User: What chemical problem does a binder face on PhaE, the poly(3-hydroxyalkanoate) polymerase subunit from Nostoc?

The target sequence is: MGTQQNTCEISQLLKTFDALIQLSQASFDYQLVLADIWIKAFSELTRELASYEAKGETIDNWRQFLEVWSNIFDREFAQKFRSGDAQAIQGKFLKVGMRYWLEQQQLLEGVRKKLEVPICNQVDENKV

The starting minibinder, with 64 residues, is: MDEKRRKKALSAQSAMAKVMSILLKAASEGDGKITSSEIREILSALKEAERELKEVLEFEEFEE

Predicted structure:
């Protein structure tokens, strides 16, 4: 069994590490939502460009191409985020991101308090 | 488990970056026009990226 101060430090480190793991997982889940949007947008864009190729047409203005792309993506994004599941994944990503920031600040505050009398139990690390 | 999913997600991100790189090159090198040859290159890149992204989603489907 470690000292009370060591136990307090380990507990805060574990909380911060846990928050980082959950953030990584929530970020991955959010990226999967974006990947689904990209797949559908790519499929629609492919259909539009295949029409141009079949007619032997060129795209005379690259900004017109980007506008077509942007409209497709906006439509697919809006349709995906009508889903409560997608909204929940986005919300969880934001929530765990704020939790990670908070845990990191508490870890840093614990380091600052080592220059003062620790509040997490009054038994200092026995320096024997 | 998380390592396998992370590797698949990185592969999907790489495919998306490849598509964006091709689009940026087409926009920056021309005089604002996209030729039929460039359209064919973009179509090939989109199909490749779609295939890689579907692998990521199919892996997640097996986890569920």
């Amino acid at each position: 069994m470690g000292t009370q101060q060591n136990t307090c430090e380990i507990s805060q480190l574990l909380k911060t590490f846990d928050a980082l793991i959950q953030l990584s997982q929530a970020s991955f889940d959010y990226q999967l939502v974006l990947a689904d949007i990209w797949i559908k947008a790519f499929s629609e864009l492919t259909r539009e460009l295949a029409s141009y190729e079949a007619k032997g047409e060129t795209i005379d203005n690259w900004r017109q191409f980007l506008e077509v792309w942007s409209n497709i993506f906006d439509r697919e994004f809006a349709q995906k985020f009508r889903s409560g599941d997608a909204q929940a994944i986005q919300g969880k990503f934001l929530k765990v991101g704020m939790r990670y920031w908070l845990e990191q600040q508490q870890l840093l505050e614990g380091v600052r308090k080592k220059l003062e009398v620790p509040i997490c139990n009054q038994v200092d690390e026995n320096k024997v | 488990m998380d390592e396998k999913r992370r590797k698949k997600a990185l592969s999907a991100q790489s495919a998306m970056a490849k598509v964006m790189s091709i689009l940026l090159k087409a926009a920056s090198e021309g005089d604002g026009k996209i030729t039929s040859s460039e359209i064919r290159e973009i179509l090939s890149a989109l199909k490749e990226a779609e295939r890689e992204l579907k692998e990521v989603l199919e892996f997640e489907e097996f986890e569920e």

Expert: The site is mostly helical and rich in aromatic and aliphatic side chains, with a few polar groups among them. Burying oily surface favors association, but it does little to specify one orientation, so a binder must also match the shape and satisfy any polar groups it covers. The starting design, two helices joined by a loop, has no reliably modelled placement there. All structures and outcomes here are computed, and none is measured.

User: What happens if the binder takes L to Y at position 23, R to Q at 40 and K to V at 54?

Expert: Together they are predicted to be harmful. They add an aromatic ring to the first helix and remove positive charges from the second. Neither version finds a dependable pose, so contacts cannot explain the difference.

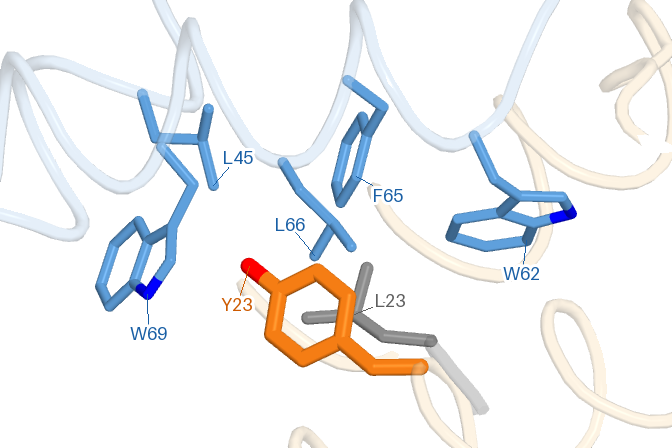
The binder's L to Y at position 23 with target L45, W62, F65, L66 and W69, showing the old side chain in gray, the new in orange and target residues in blue. Throughout, dashed lines are the polar contacts of just the one model drawn; the description keeps to bonds found in a majority of the models.

User: And L to R at position 46, in the second helix?

Expert: That is predicted to diminish binding. A charged arginine might suit an oily site less well than leucine, but this is conjecture while the binder's placement remains uncertain.

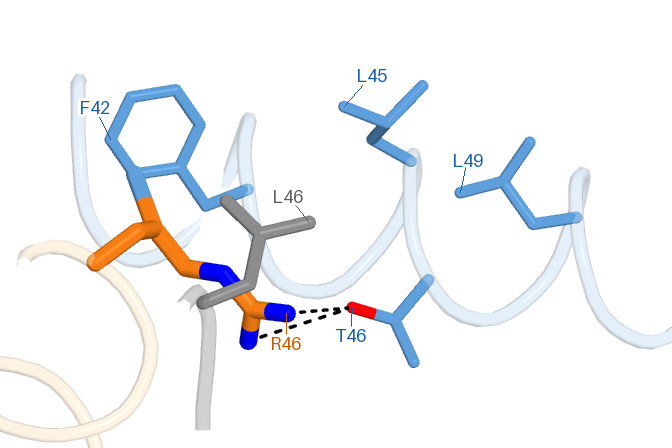
L to R at binder position 46, with target F42, L45, T46 and L49.

User: What about L to F at position 23, I to V at 42 and E to D at 50?

Expert: The modelled interface deteriorates. One side chain grows and two shorten, each keeping its general chemistry. There is still no trustworthy pose from which to assign blame.

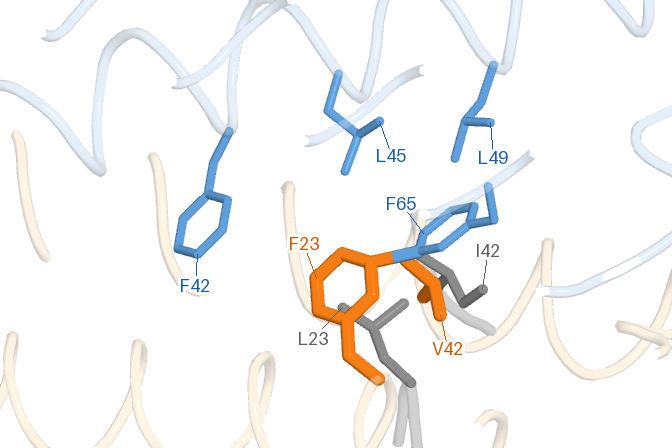
L to F at binder position 23 and I to V at 42, with target F42, L45, L49 and F65.

User: How does I to E at position 34, in the loop, fare?

Expert: It is predicted to be damaging. An acid replaces a hydrophobic side chain, but with both placements unresolved, no particular contact accounts for the result. The starting sequence is still the best design so far.

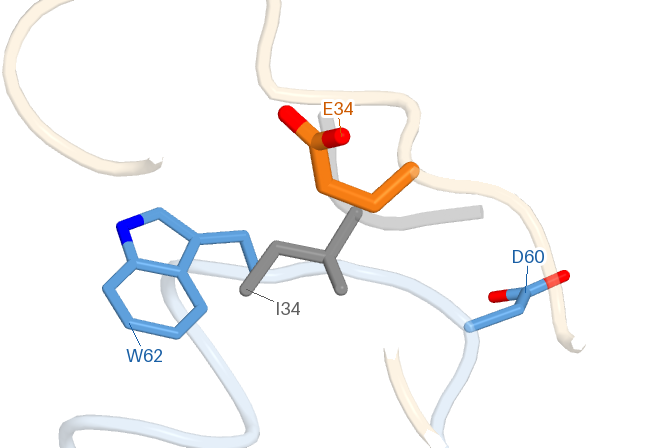
I to E at binder position 34, with the two versions superimposed beside target D60 and W62.

User: What does I to P at position 42 do?

Expert: It is predicted to stabilize the complex, and it carries forward. A defined pose appears, with the binder's I34 hydrogen bonding backbone to backbone with target I59 and the binder's L57 lying against target I39. The proline itself makes no consistent contact. Since proline restricts the backbone and lacks an amide hydrogen, it may act indirectly by shaping the early part of the second helix.

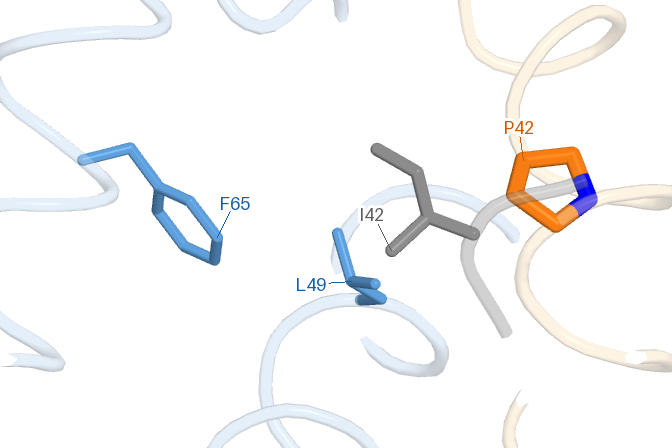
I to P at binder position 42, with target L49 and F65.

User: What follows from I to M at position 34 with L to E at 57?

Expert: The pair is predicted to destabilize the complex severely. The pose becomes uncertain, and with it the binder's I34 contacts with target I59 and W62 and its L57 contact with target I39. Putting a charge where leucine met a hydrophobic partner is a plausible cause, though the changes are not separated.

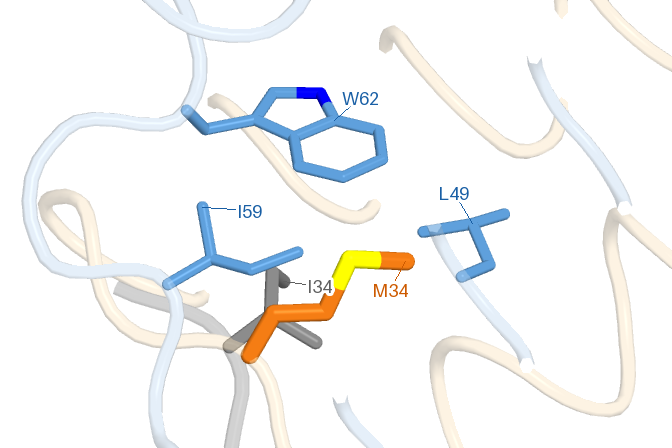
I to M at binder position 34, with the two versions superimposed beside target L49, I59 and W62.

User: Suppose I to M at position 34 comes with D to E at 2 and L to M at 46?

Expert: The modelled interface improves, making this the best design so far. The pose shifts. The binder's M34 now makes its backbone hydrogen bond with target D60 instead of I59, and rests against N61, W62 and F65. Binder position 46, where leucine touched target F42 and L49, now reaches F42, L45, F65 and W69. The binder's E2 has no lasting contact, like the aspartate before it.

Flexible methionines may fit well among these rings, but neither can take sole credit. The result also points toward the glutamate at 57 as the previous design's problem.

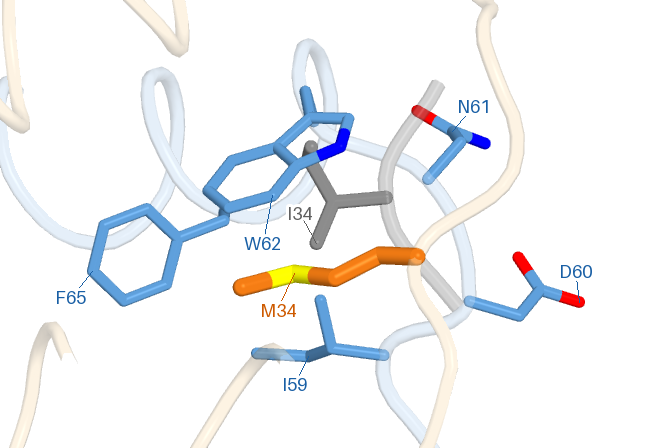
I to M at binder position 34, with the two versions superimposed beside target I59, D60, N61, W62 and F65.

User: What about M back to I at position 34, along with E to D at 38?

Expert: This is predicted to diminish binding sharply, and no reliable pose remains. The binder's M34 and E38 both lay against target W62, and both replacements have less reach. Isoleucine at 34 did support an earlier pose, so the cause may be the aspartate or the combination.

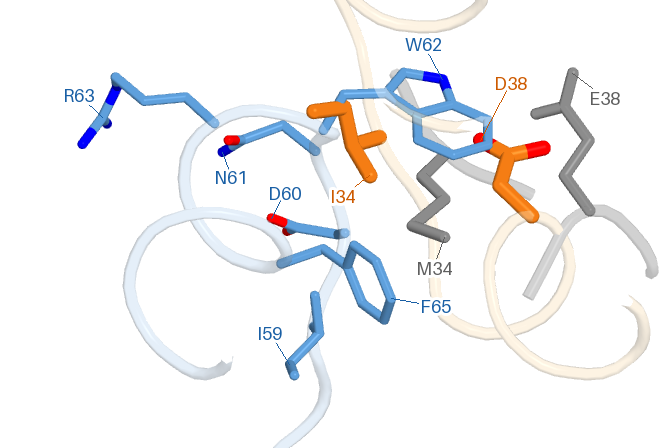
M to I at binder position 34 and E to D at 38, superimposed on the preceding pose with target I59, D60, N61, W62, R63 and F65.

User: And K to R at position 33, in the loop?

Expert: It is predicted to be very harmful. Either residue keeps a backbone hydrogen bond to target W62. Elsewhere, the binder's M16 and V19 leave target F42 and its M20 leaves target W38, while its Q13 gains a hydrogen bond to target Q31 and its L23 meets target F65 and L66. These mixed shifts do not clearly explain so large a drop.

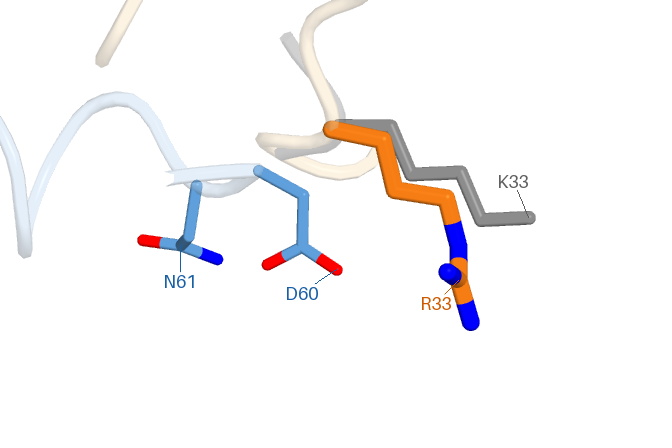
K to R at binder position 33, with target D60 and N61.

User: How do A to K at position 9 and E to P at 38 turn out?

Expert: The modelled interface deteriorates badly, leaving no credible placement. The binder's A9 had no persistent contact, whereas its E38 lay on target W62. Proline could remove that contact and distort the second helix, but the new lysine may also contribute.

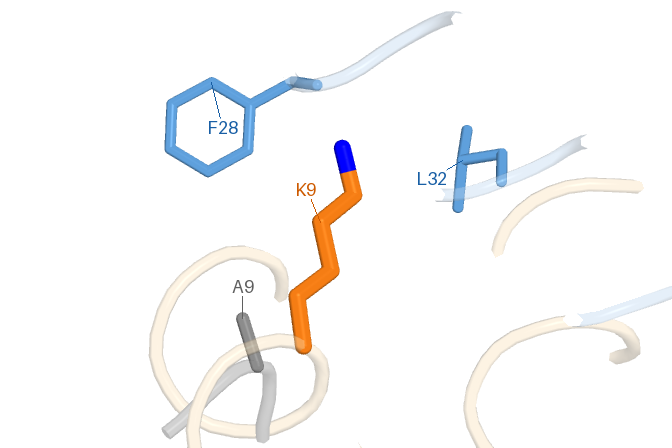
A to K at binder position 9, with target F28 and L32.

User: What about E to S at position 29 and L to H at 57?

Expert: They are predicted to be highly damaging, and the pose is lost. The binder's E29 had touched target W62, and its L57 had nestled among target L32, A35, D36 and I39. Serine offers less surface, and the more polar histidine may fit that largely aliphatic patch poorly. Either could be responsible.

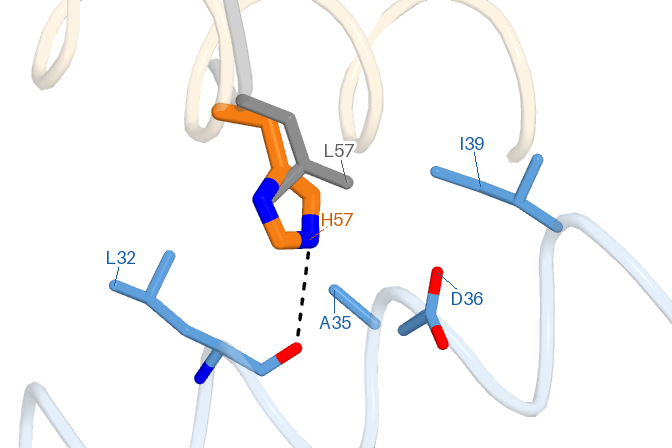
L to H at binder position 57, with target L32, A35, D36 and I39.

User: What comes of A to L at position 9 and A to G at 26, both in the first helix?

Expert: They are predicted to boost binding, and both are kept in the best design so far. The binder's L9 reaches target F28 and Q31, where alanine made no steady contact. Its G26 only grazes target W62, giving up alanine's packing on W62 and L66. The binder's R6 also gains target F28, its Q13 hydrogen bonds to target Q31, and its L23 meets target W62.

Covering F28 is an appealing explanation, although glycine may help the helix resettle. The binder's M16, V19 and M20 lose the same contacts as with arginine at 33, so those losses alone are unlikely to explain that earlier drop.

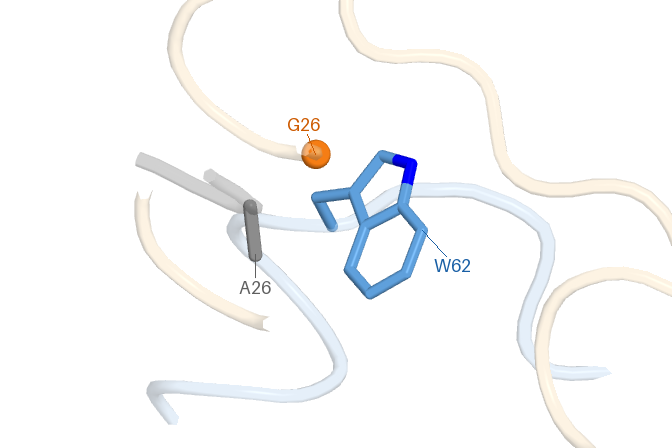
A to G at binder position 26, with the two versions superimposed beside target W62.

User: How about I to T at position 22, L to I at 23 and L to E at 57?

Expert: The set is predicted to destabilize the complex greatly. The binder's T22 still touches target W62, while its I23 loses that ring and keeps F65 and L66. Its E57 gives up leucine's packing and sits near the like charge of target D36. Repulsion there would fit both designs carrying E57, though neither isolates it.

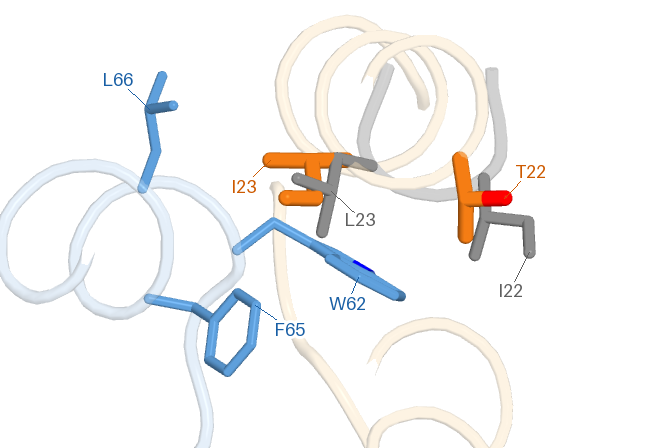
I to T at binder position 22 and L to I at 23, with target W62, F65 and L66.

User: And I to F at position 22, M to I at 46 and K to M at 47?

Expert: These are predicted to diminish binding steeply, with no convincing pose left. The binder's I22 had touched target W62, its K47 target F42, and its M46 target W38, F42, L45, F65 and W69. A branched isoleucine may be unable to follow methionine into that cluster, but the other changes could matter too.

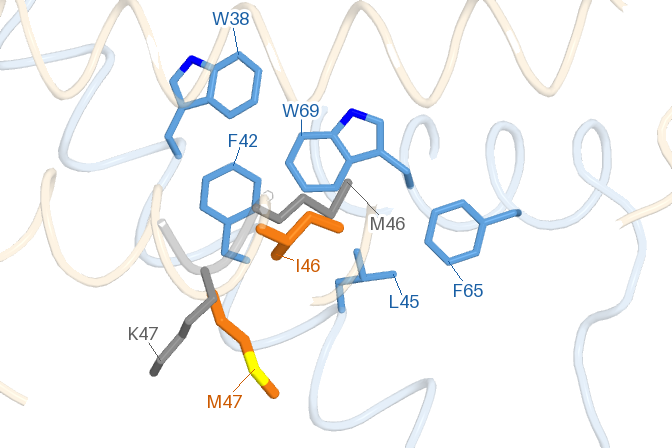
M to I at binder position 46 and K to M at 47, with target W38, F42, L45, F65 and W69.

User: What does K to R at position 33 do now that the binder has L9 and G26?

Expert: Here it is predicted to be harmless, with no real gain, so lysine stays. The backbone hydrogen bond to target W62 again persists. The contrast with the earlier result shows that a change's predicted effect can depend on the surrounding sequence.

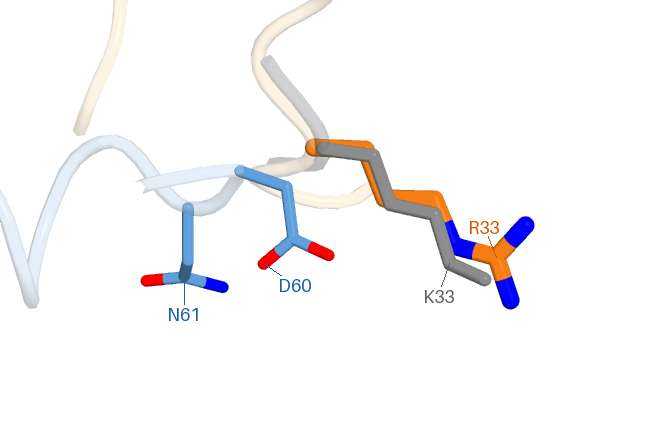
K to R at binder position 33, with target D60 and N61.

User: What about L to F at position 53, in the second helix?

Expert: It is predicted to be tolerated, with about the same outcome, and is not kept. Phenylalanine covers target A35, W38 and I39 just as leucine does, while the binder's L57 loses target I39. The patch seems to accept a ring without rewarding the extra bulk.

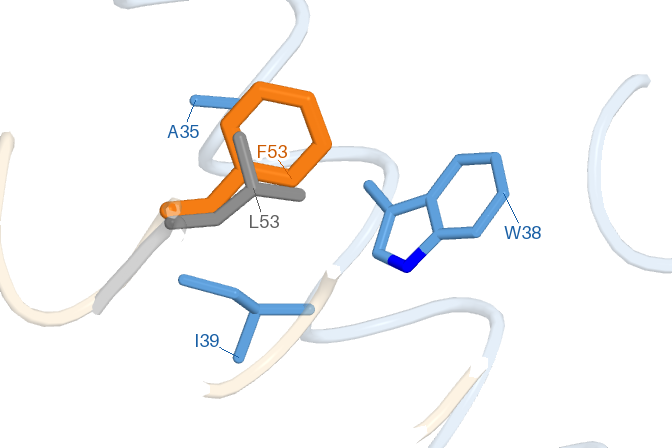
L to F at binder position 53, with target A35, W38 and I39.

User: And I to N at position 39 of the binder?

Expert: Predicted binding is essentially unchanged, and isoleucine stays. Asparagine gives up the contact with target F65 and only brushes target I59, which the binder's M34 no longer touches. These contacts appear dispensable, perhaps because other binder residues also cover F65.

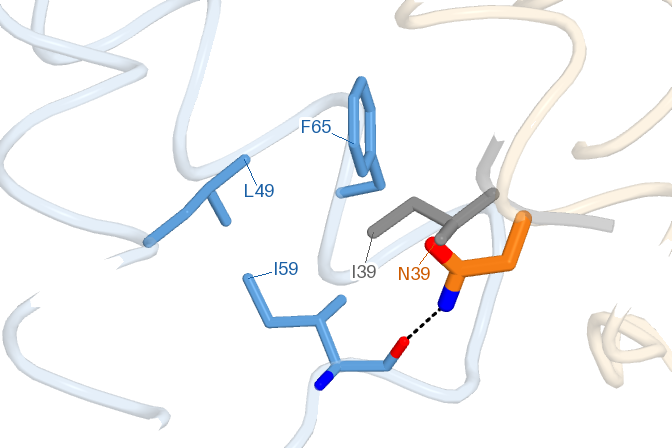
I to N at binder position 39, with target L49, I59 and F65.

User: What happens with M to I at position 16 and A to I at 27?

Expert: The modelled interface holds about level, so neither carries forward. The binder's I16 keeps methionine's contact with target W38. Its I27 meets target W62, R63 and L66, where alanine scarcely reached W62, but its L23 loses L66. The added packing may simply offset that loss.

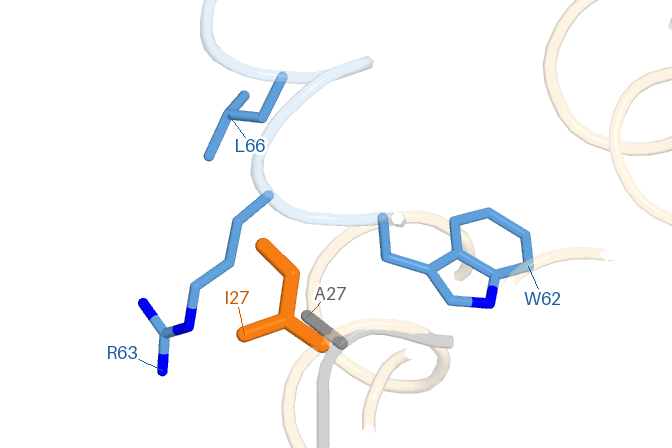
A to I at binder position 27, with target W62, R63 and L66.

User: Which design is best overall?

Expert: The one combining E2, L9, G26, M34, P42 and M46. It has a confidently modelled interface and is predicted to be strongly advantageous over the start.

Its sequence is: MEEKRRKKLLSAQSAMAKVMSILLKGASEGDGKMTSSEIREPLSAMKEAERELKEVLEFEEFEE

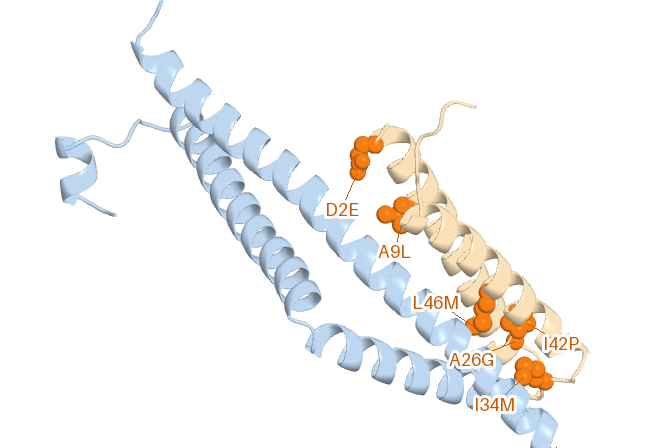
The whole final complex, with the target in pale blue, the binder in pale orange and side chains that differ from the start as orange spheres.

User: So what does this target want from a binder?

Expert: The predictions favor a long hydrophobic contact, held in register by hydrogen bonds. At its center, the binder's flexible M46 fits among target W38, F42, L45, F65 and W69. The binder's I22, L23, M34 and P42 gather around target W62, while the backbone of binder residues 32 to 34 hydrogen bonds to target residues 60 to 62. Proline at binder position 42 is the only change predicted to be helpful on its own.

Farther along, the predictions favor leucine or phenylalanine at binder position 53 and leucine at 57, over target A35 and I39. The binder's L9 covers target F28, flanked by hydrogen bonds from its R6 to target S24 and Q25 and from its Q13 to target Q31. Binder positions 16, 27 and 39 appear more forgiving.

The predictions argue against an acid at binder position 57, near target D36, and against charges at 34 or 46, although those two were tried before any pose was defined. Histidine at 57, isoleucine at 46 and aspartate or proline at 38 also warrant caution, though each appears only alongside other changes.